Engineer: The target is the molybdate ABC transporter substrate-binding protein from Bacillales: MMKKFLPSLRSLPPRLKASLYILLLTLLAACTSMQEEDTTEIQVAAASSMQDPLRELEKEIDHRTENIDVVFQFGGSGSLQRQIEQGAPFDIFLSASEADFNALVEANKIKQDQSVSLLTNALVLIQPAETDAPINTIKDLAQAEMIAIGTPESVPAGMFAKETLENLGLWEALNDNIVQARSVRQVLTYNEENSVDAGFVFATDAASSDRVEIVETIDPNLHANILYPIGIVEDTDHPEAARKVYNYLISDEAKEVYETYGYRGLEE

The starting nanobody, numbered sequentially along its chain, is: EVQLVESGGGLVQPGRSLTLSCAASGFTLSDNNLGWYRQAPGKQRELVAAILGVKIKYADSVKGRFTISRDNAKNSIYLQMNSLRPEDTALYYCAAFLDTRSGAYWGQGTQVTVSS

Folding the sequences together gives this model.
């Protein structure tokens, strides 16, 4: 054990010891001052499907919103909606479900004048990138042995796929060839692994994989609108900070990021 | 913990039969979709057979020779391989398509070698 510093400190004159204490106290005060910056935390409840673009935006939000720390909490839109309705302290909600968002508007937890439909998506017909029996259009699905969709009653892309097929008069003819999946991710996996001949997913799902290819982008008039609403929670303790974060999340700069992941920005 | 353990591979002569087994643990077979895949040296992994609910898909190269089945009580998946050919030589993998974000789960594989 080297004792050189301890004896040296004992031999210091009282004025130098006092100056060292004052210097130490000023350093501690400086650290405490820097740690007590007025940083407001904004909790954003967001659909887990948007995790990748939102984590990219998270890196830039701190540069654009001084003294605001944005925290994303990802989950299913229905689960997040119920948490907000039950008083969970979220400041902003970005939903992948118009119905779940509207439940909060109807419950007066989000006001329409503090919300917007931020993004849309496209329904796409996909197939395995390497297939022995390629199809070229949705009408060629009559040739497919197995077509994967999300369960229409519980998976939004499956609901839109069923609407599309019904409006084209194809649902009854294809129903015996349809394999229902518990999620859009499963539909994507079945196509990636060539365990089905085709499937319906969102354009954002297809963009995440080089093991599938888009056969056709579905005409948006064949199904209900695919909307991603965002809004400020009425009960926020931080309305000014929440507004700043909301304004960034709906900005043209943020929309450019969403679009690199396959979302479409909505004009307002 | 999700595990898939293949067994039953080996060296067989052309024209003979072999049964592969896959023991599953950490999940319930009846609730999930399943498959057998194979990878020959220097080639990409390819589908052999898949069970998706009540529907079964076979690769064209094995139709009429191979049969996929499952036994939910034993939590096991089987591949009956009849009329084996040298082209069937590969490492055979069992797969499960669980309702998760991770895609397919794979076993370690069992080697099948068909030669004189």
């Amino acid at each position: 054990m080297m004792k050189k510093f301890l004896p040296s400190l004992r031999s210091l004159p009282p004025r130098l010891k006092a100056s060292l204490y004052i210097l130490l106290l000023t350093l501690l005060a400086a650290c405490t001052s820097m740690q007590e910056e007025d940083t407001t935390e904004i909790q954003v409840a967001a659909a887990s499907s948007m995790q990748d673009p939102l984590r990219e935006l998270e890196k830039e939000i701190d540069h654009r919103t001084e003294n605001i720390d944005v925290v994303f909490q990802f989950g299913g839109s229905g689960s997040l909606q119920r948490q907000i309705e039950q008083g969970a302290p979220f400041d902003i909600f970005l939903s992948a479900s118009e119905a779940d968002f509207n439940a909060l508007v109807e419950a007066n937890k989000i006001k329409q004048d503090q919300s917007v439909s931020l993004l849309t998506n496209a329904l796409v017909l996909i197939q395995p990138a390497e297939t022995d029996a390629p199809i070229n259009t949705i009408k060629d699905l009559a040739q497919a042995e197995m077509i994967a969709i999300g369960t229409p009653e519980s998976v939004p892309a499956g609901m839109f796929a069923k609407e599309t097929l019904e409006n084209l008069g194809l649902w009854e003819a294809l129903n015996d060839n349809i394999v229902q999946a518990r999620s859009v991710r499963q539909v994507l996996t079945y196509n990636e692994e060539n365990s089905v001949d085709a499937g319906f997913v969102f354009a954002t799902d297809a963009a995440s994989s080089d093991r599938v290819e888009i056969v056709e982008t579905i005409d948006p008039n064949l199904h209900a609108n695919i909307l991603y609403p965002i809004g400020i929670v009425e009960d926020t303790d931080h309305p000014e900070a929440a507004r700043k974060v909301y304004n960034y999340l709906i900005s043209d700069e943020a929309k450019e990021v969403y679009e690199t992941y396959g979302y479409r920005g909505l004009e307002e | 913990e999700v595990q898939l353990v293949e067994s039953g591979g080996g060296l067989v002569q052309p024209g003979r039969s072999l049964t592969l087994s896959c023991a599953a643990s950490g999940f319930t077979l009846s609730d999930n979709n399943l498959g057998w895949y194979r990878q020959a040296p220097g080639k990409q992994r390819e589908l052999v057979a898949a069970i998706l609910g009540v529907k079964i898909k076979y690769a064209d190269s094995v139709k009429g020779r191979f049969t996929i089945s499952r036994d939910n009580a034993k939590n096991s998946i089987y591949l009956q391989m009849n009329s084996l050919r040298p082209e069937d030589t590969a490492l055979y993998y069992c797969a499960a398509f669980l309702d998760t974000r991770s895609g397919a789960y794979w076993g370690q594989g069992t080697q099948v070698t068909v030669s004189s």

Analyst: All structures and outcomes here are computed, not measured, and may be mistaken.

Engineer: The first trial is K57L/T100Q. What do those binder residues touch?

Analyst: K57, in CDR2, forms a salt bridge with target D197, hydrogen-bonds to N194 and rests against M146 and S195. T100, in CDR3, has no lasting contact. The variant ranks far lower, so the start remains the baseline. It cannot be placed reliably on the target. Losing lysine's charge is a plausible cause, though the two changes are not separated.

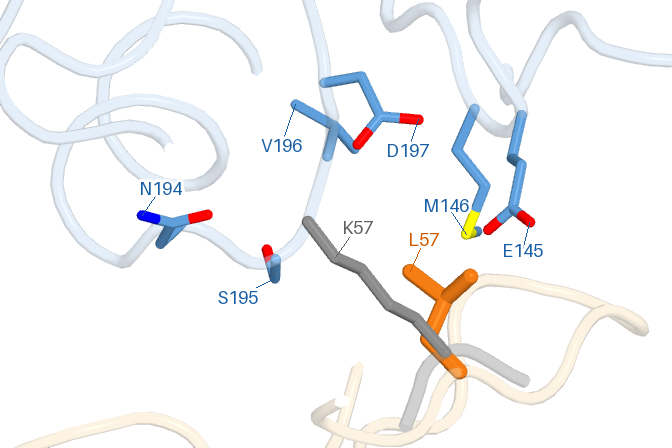
K57L laid onto the earlier pose near target N194 and D197, with the old side chain gray, the new one orange and target residues blue. These views use one predicted model apiece and draw its polar contacts as dashes; the text goes by what most predictions agree on, which may be fewer bonds.

Engineer: What about F97L, in CDR3?

Analyst: F97 lies against target helix residues T189, Y190 and E193, and its backbone hydrogen-bonds to Q186. Predicted affinity increases greatly, and F97L enters the baseline. Leucine keeps all those contacts, while binder A104 now meets target E193. The smaller hydrophobic side chain may let CDR3 settle more closely against the helix.

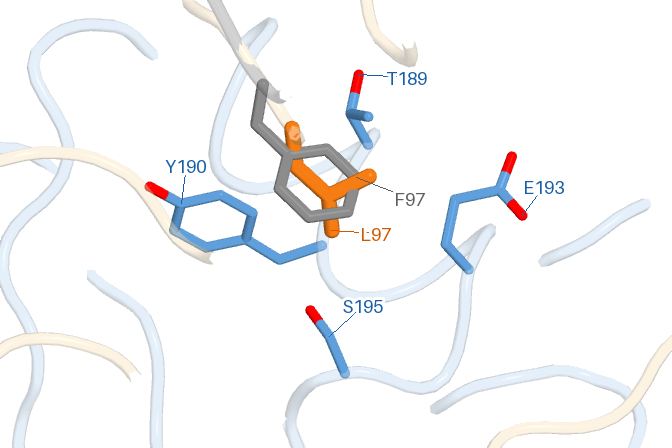
F97L beside target T189, Y190 and E193.

Engineer: How does N33L/A104F fare?

Analyst: In the baseline, N33 in CDR1 touches target Y190 and hydrogen-bonds to S195, while A104 in CDR3 meets target E193. This variant is expected to be a much weaker binder and is dropped. No dependable pose emerges. Leucine cannot make asparagine's side-chain hydrogen bond, and phenylalanine may crowd the helix, so either could be responsible.

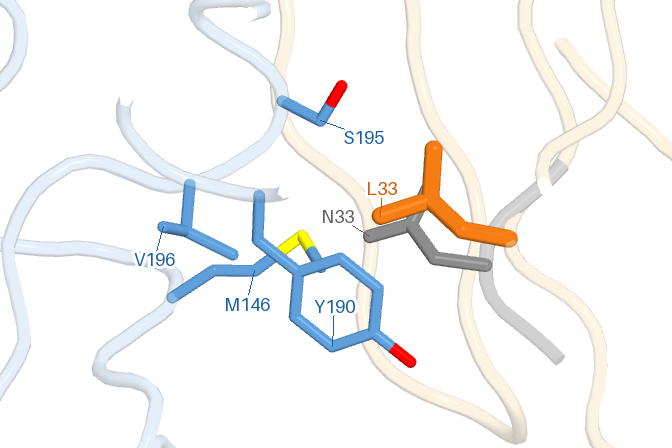
N33L near target Y190 and S195.

Engineer: And N32Y, in CDR1?

Analyst: N32 only grazes target R182 and Q186. The change is predicted to be very harmful, so asparagine stays. Tyrosine finds no stable contact. Binder L97 loses its backbone hydrogen bond to target Q186, while binder L98 gains one to target T189. That suggests the large ring shifts the neighboring CDR3 loop.

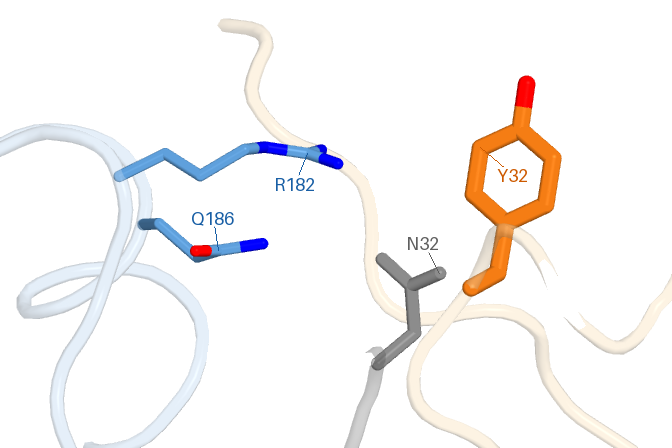
N32Y with target R182 and Q186.

Engineer: What happens with L29V/T100S?

Analyst: L29, in CDR1, has no persistent contact, and T100 just brushes target R185. The pair ranks higher, and both changes join F97L in the baseline. V29 and S100 touch the target no more than their predecessors did. Elsewhere, binder K55 loses contact with target V179, binder K63 loses a salt bridge to target E145, and binder D60 approaches the like-charged target D132. These contacts do not explain the gain, and neither change can be credited alone.

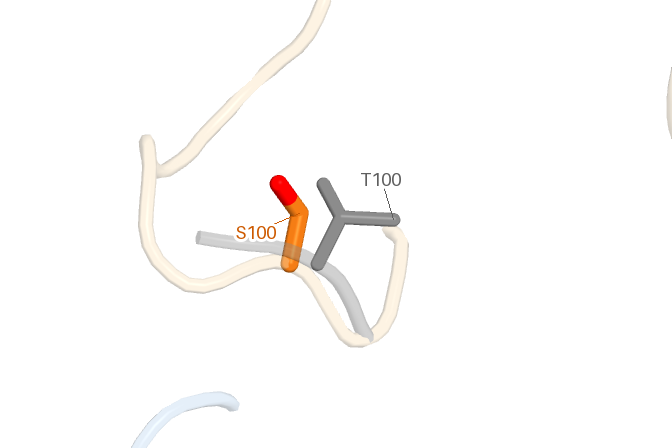
T100S, with no target residue near enough to draw.

Engineer: What does N33L/L97F do?

Analyst: N33 touches target Y190 and bonds to S195, and binder L97 sits against the target helix. Predicted affinity decreases, and the baseline stands. L33 still touches Y190 but lacks the hydrogen bond. F97 keeps the helix packing and reaches S195, but loses the backbone bond to target Q186. Binder L52 also leaves Y190, and binder K55 rearranges its bonds. Restoring phenylalanine probably contributes, given the earlier F97L result, while the share due to N33L is unknown.

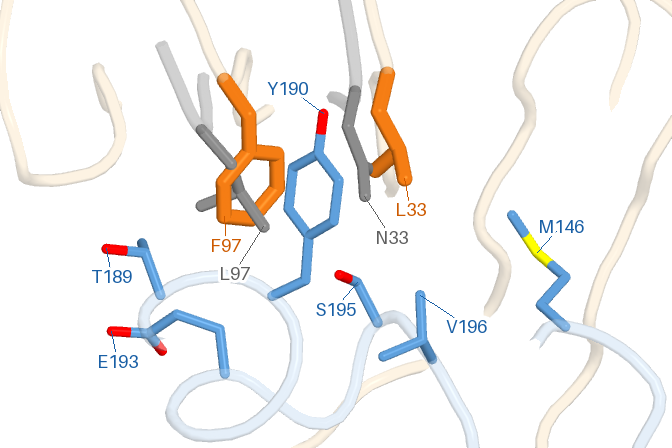
L97F and N33L near target T189, Y190, E193 and S195.

Engineer: How about N32F/I56L?

Analyst: In the current baseline, N32 hydrogen-bonds to target R182. I56, in CDR2, skims target E145 and M146. The variant ranks much lower and is set aside. F32 leans on R182 without a hydrogen bond, and L56 only skims M146. Binder D31 loses its backbone bond to R182, and binder N33 switches its bond from target S195 to Y190. As with tyrosine, a ring at position 32 may disturb the loops, though I56L could contribute.

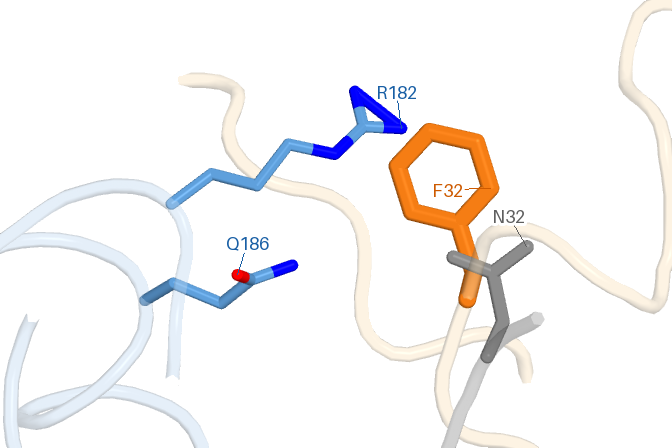
N32F beside target R182 and Q186.

Engineer: What is the prediction for K57S?

Analyst: K57 lies along the target loop from N194 to V196, hydrogen-bonding to the N194 side chain and the backbones of N194 and V196, and it pairs with target D197. With serine, predicted affinity decreases sharply, so lysine stays. There is no trustworthy pose to inspect. Serine is short and neutral, and leucine was also uncharged, so this site probably needs a positive charge on a long side chain.

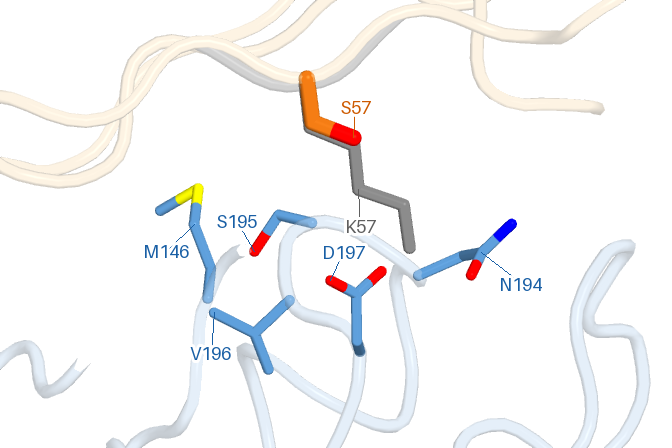
K57S laid onto the earlier pose, near target N194, S195, V196 and D197.

Engineer: And the two tryptophans of N32W/L52W?

Analyst: N32 bonds to target R182, while L52 in CDR2 covers a hydrophobic patch of target M146, V179 and Y190. Together the changes are predicted to be very harmful, and neither is kept. W32 rests on R182, and binder D31 again loses its bond there. W52 keeps V179 and Y190 but trades M146 for target Q180 and A181. CDR3 also loses contacts with target T189 and E193. The added bulk may push the binder off the helix, though L52W cannot be judged separately.

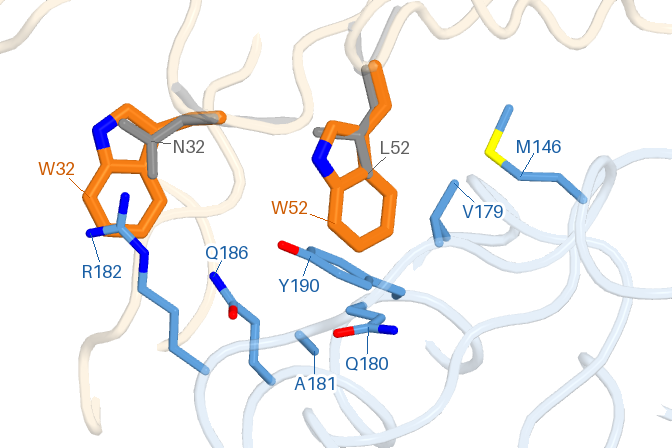
L52W and N32W among target M146, V179, R182 and Y190.

Engineer: Where does I56R/L98I land?

Analyst: Both residues are peripheral, with I56 grazing target E145 and M146, and L98 in CDR3 grazing target Q186. The variant ranks lower, leaving the baseline as it is. Arginine makes the same faint contacts, with no salt bridge to E145, and I98 brushes target R182 and Q186. Binder D99 and A104 no longer rest against target R182 and E193, respectively. Isoleucine's branching near the backbone might reshape CDR3, but either change could carry the cost.

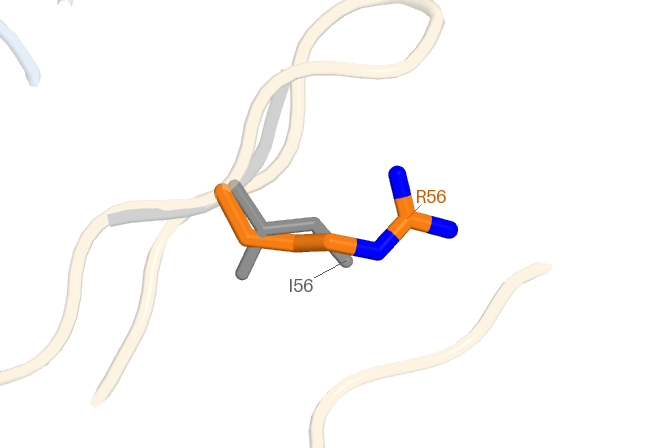
I56R, with no target residue close enough to show.

Engineer: What about S100I/G103P, both in CDR3?

Analyst: S100 lightly touches target R185, and binder G103 lightly touches target R185 and T189. A far weaker binder is expected, so the pair is discarded. Its position on the target is uncertain. Proline restricts the backbone where glycine allowed freedom, which could distort the loop, and the larger isoleucine may add to that.

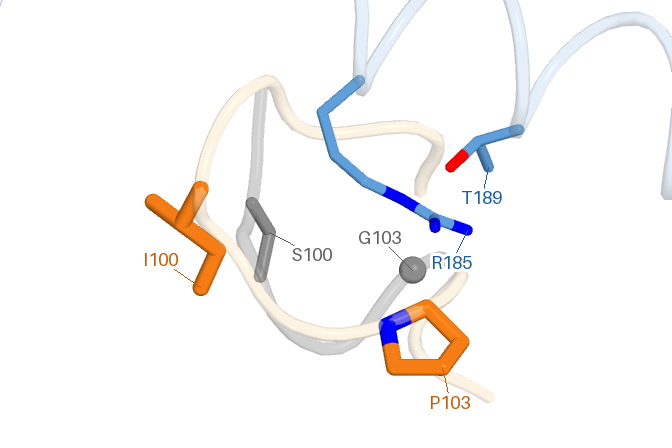
G103P and S100I near target R185 and T189.

Engineer: How does K55M, in CDR2, compare?

Analyst: K55 lies against target M146 and hydrogen-bonds to N177 and the backbone of D176. Methionine ranks far lower and is not carried forward. The variant has no reliable pose. Methionine offers a similarly flexible chain but no amino group, which suggests that lysine's charged, hydrogen-bonding tip matters.

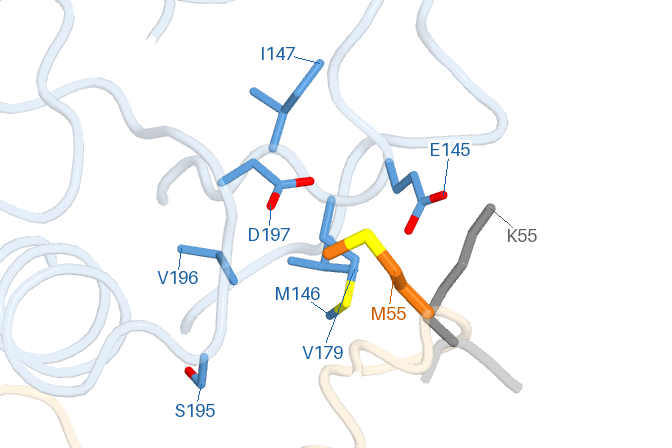
K55M laid onto the earlier pose, near target E145, M146 and V179.

Engineer: And D31G, in CDR1?

Analyst: D31 hydrogen-bonds through its backbone to target R182. The change is predicted to be harmless, ranking about the same, and the baseline keeps aspartate. Glycine makes the same bond, which probably explains why the side chain is dispensable.

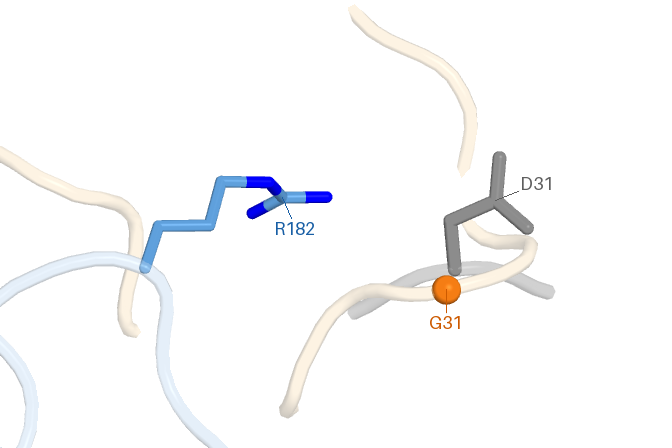
D31G beside target R182.

Engineer: What does K55R do?

Analyst: It replaces the lysine that contacts target M146, D176 and N177 with another positive residue. Predicted affinity decreases steeply, and lysine is retained. The binder adopts a different pose, with arginine bonding to the backbones of target A142 and A144. Taken with K55M, this suggests that the site needs both lysine's shape and its amino group, and that charge alone is insufficient.

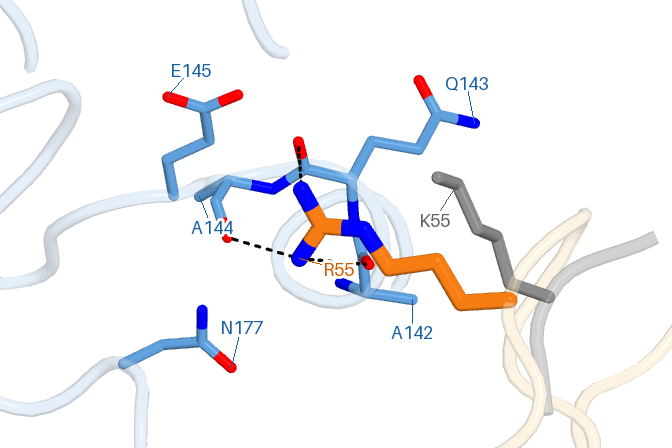
K55R with the old binder laid onto the new pose, near target A142, A144 and N177.

Engineer: How does G103L fare?

Analyst: G103 makes only glancing contact with target R185 and T189. The variant is expected to be a much weaker binder, so glycine stays. Leucine gains no lasting contact, and hydrogen bonds vanish in all three loops: from binder N32, K55 and L97 to target R182, N177 and Q186, respectively. Glycine's small size or backbone freedom may help seat the binder, which also fits the proline variant.

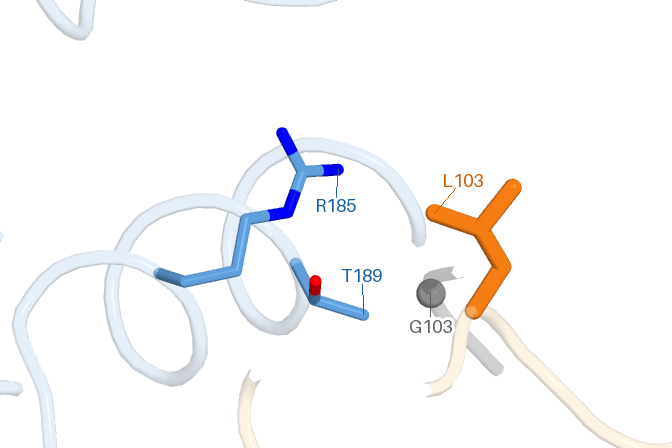
G103L near target R185 and T189.

Engineer: Which design ranks highest overall?

Analyst: The one carrying L29V/F97L/T100S. It ranks far higher than the start, and its predicted interface is moderately confident. Its sequence is: EVQLVESGGGLVQPGRSLTLSCAASGFTVSDNNLGWYRQAPGKQRELVAAILGVKIKYADSVKGRFTISRDNAKNSIYLQMNSLRPEDTALYYCAALLDSRSGAYWGQGTQVTVSS

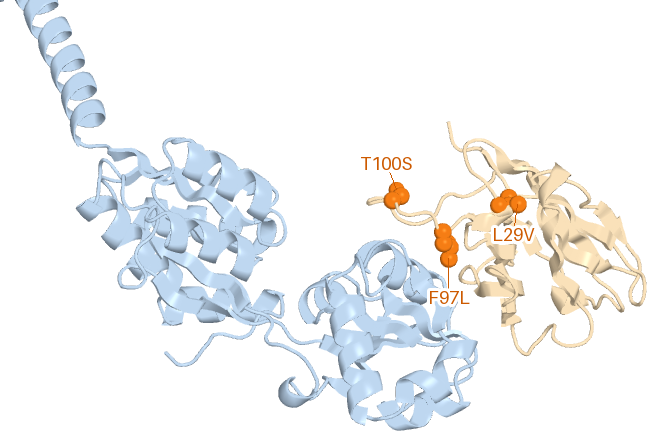
The whole final complex, with the target pale blue, the binder pale orange and side chains that differ from the start as orange spheres.

Engineer: What does this target want from a binder?

Analyst: The predictions favor moderately sized hydrophobic side chains surrounded by polar contacts. Leucine is preferred to phenylalanine at binder position 97, against target T189, Y190 and E193, while binder L52 covers target M146, V179 and Y190. Binder Y37, A104 and W106 also meet target E193.

Two binder lysines appear to anchor CDR2: K55 at target D176 and N177, and K57 at the target loop from N194 to D197. In CDR1, the small polar N32 and N33 bond to target R182 and S195, although position 33 is only ever changed alongside another. Binder position 31 seems to need just its backbone, and V29 and S100 are favored as a pair for no evident reason.

The predictions argue against replacing either lysine, even with arginine at 55, and against aromatic rings at 32 or a bulky residue in place of G103. Even positions that hardly touch the target may have little room for a larger side chain.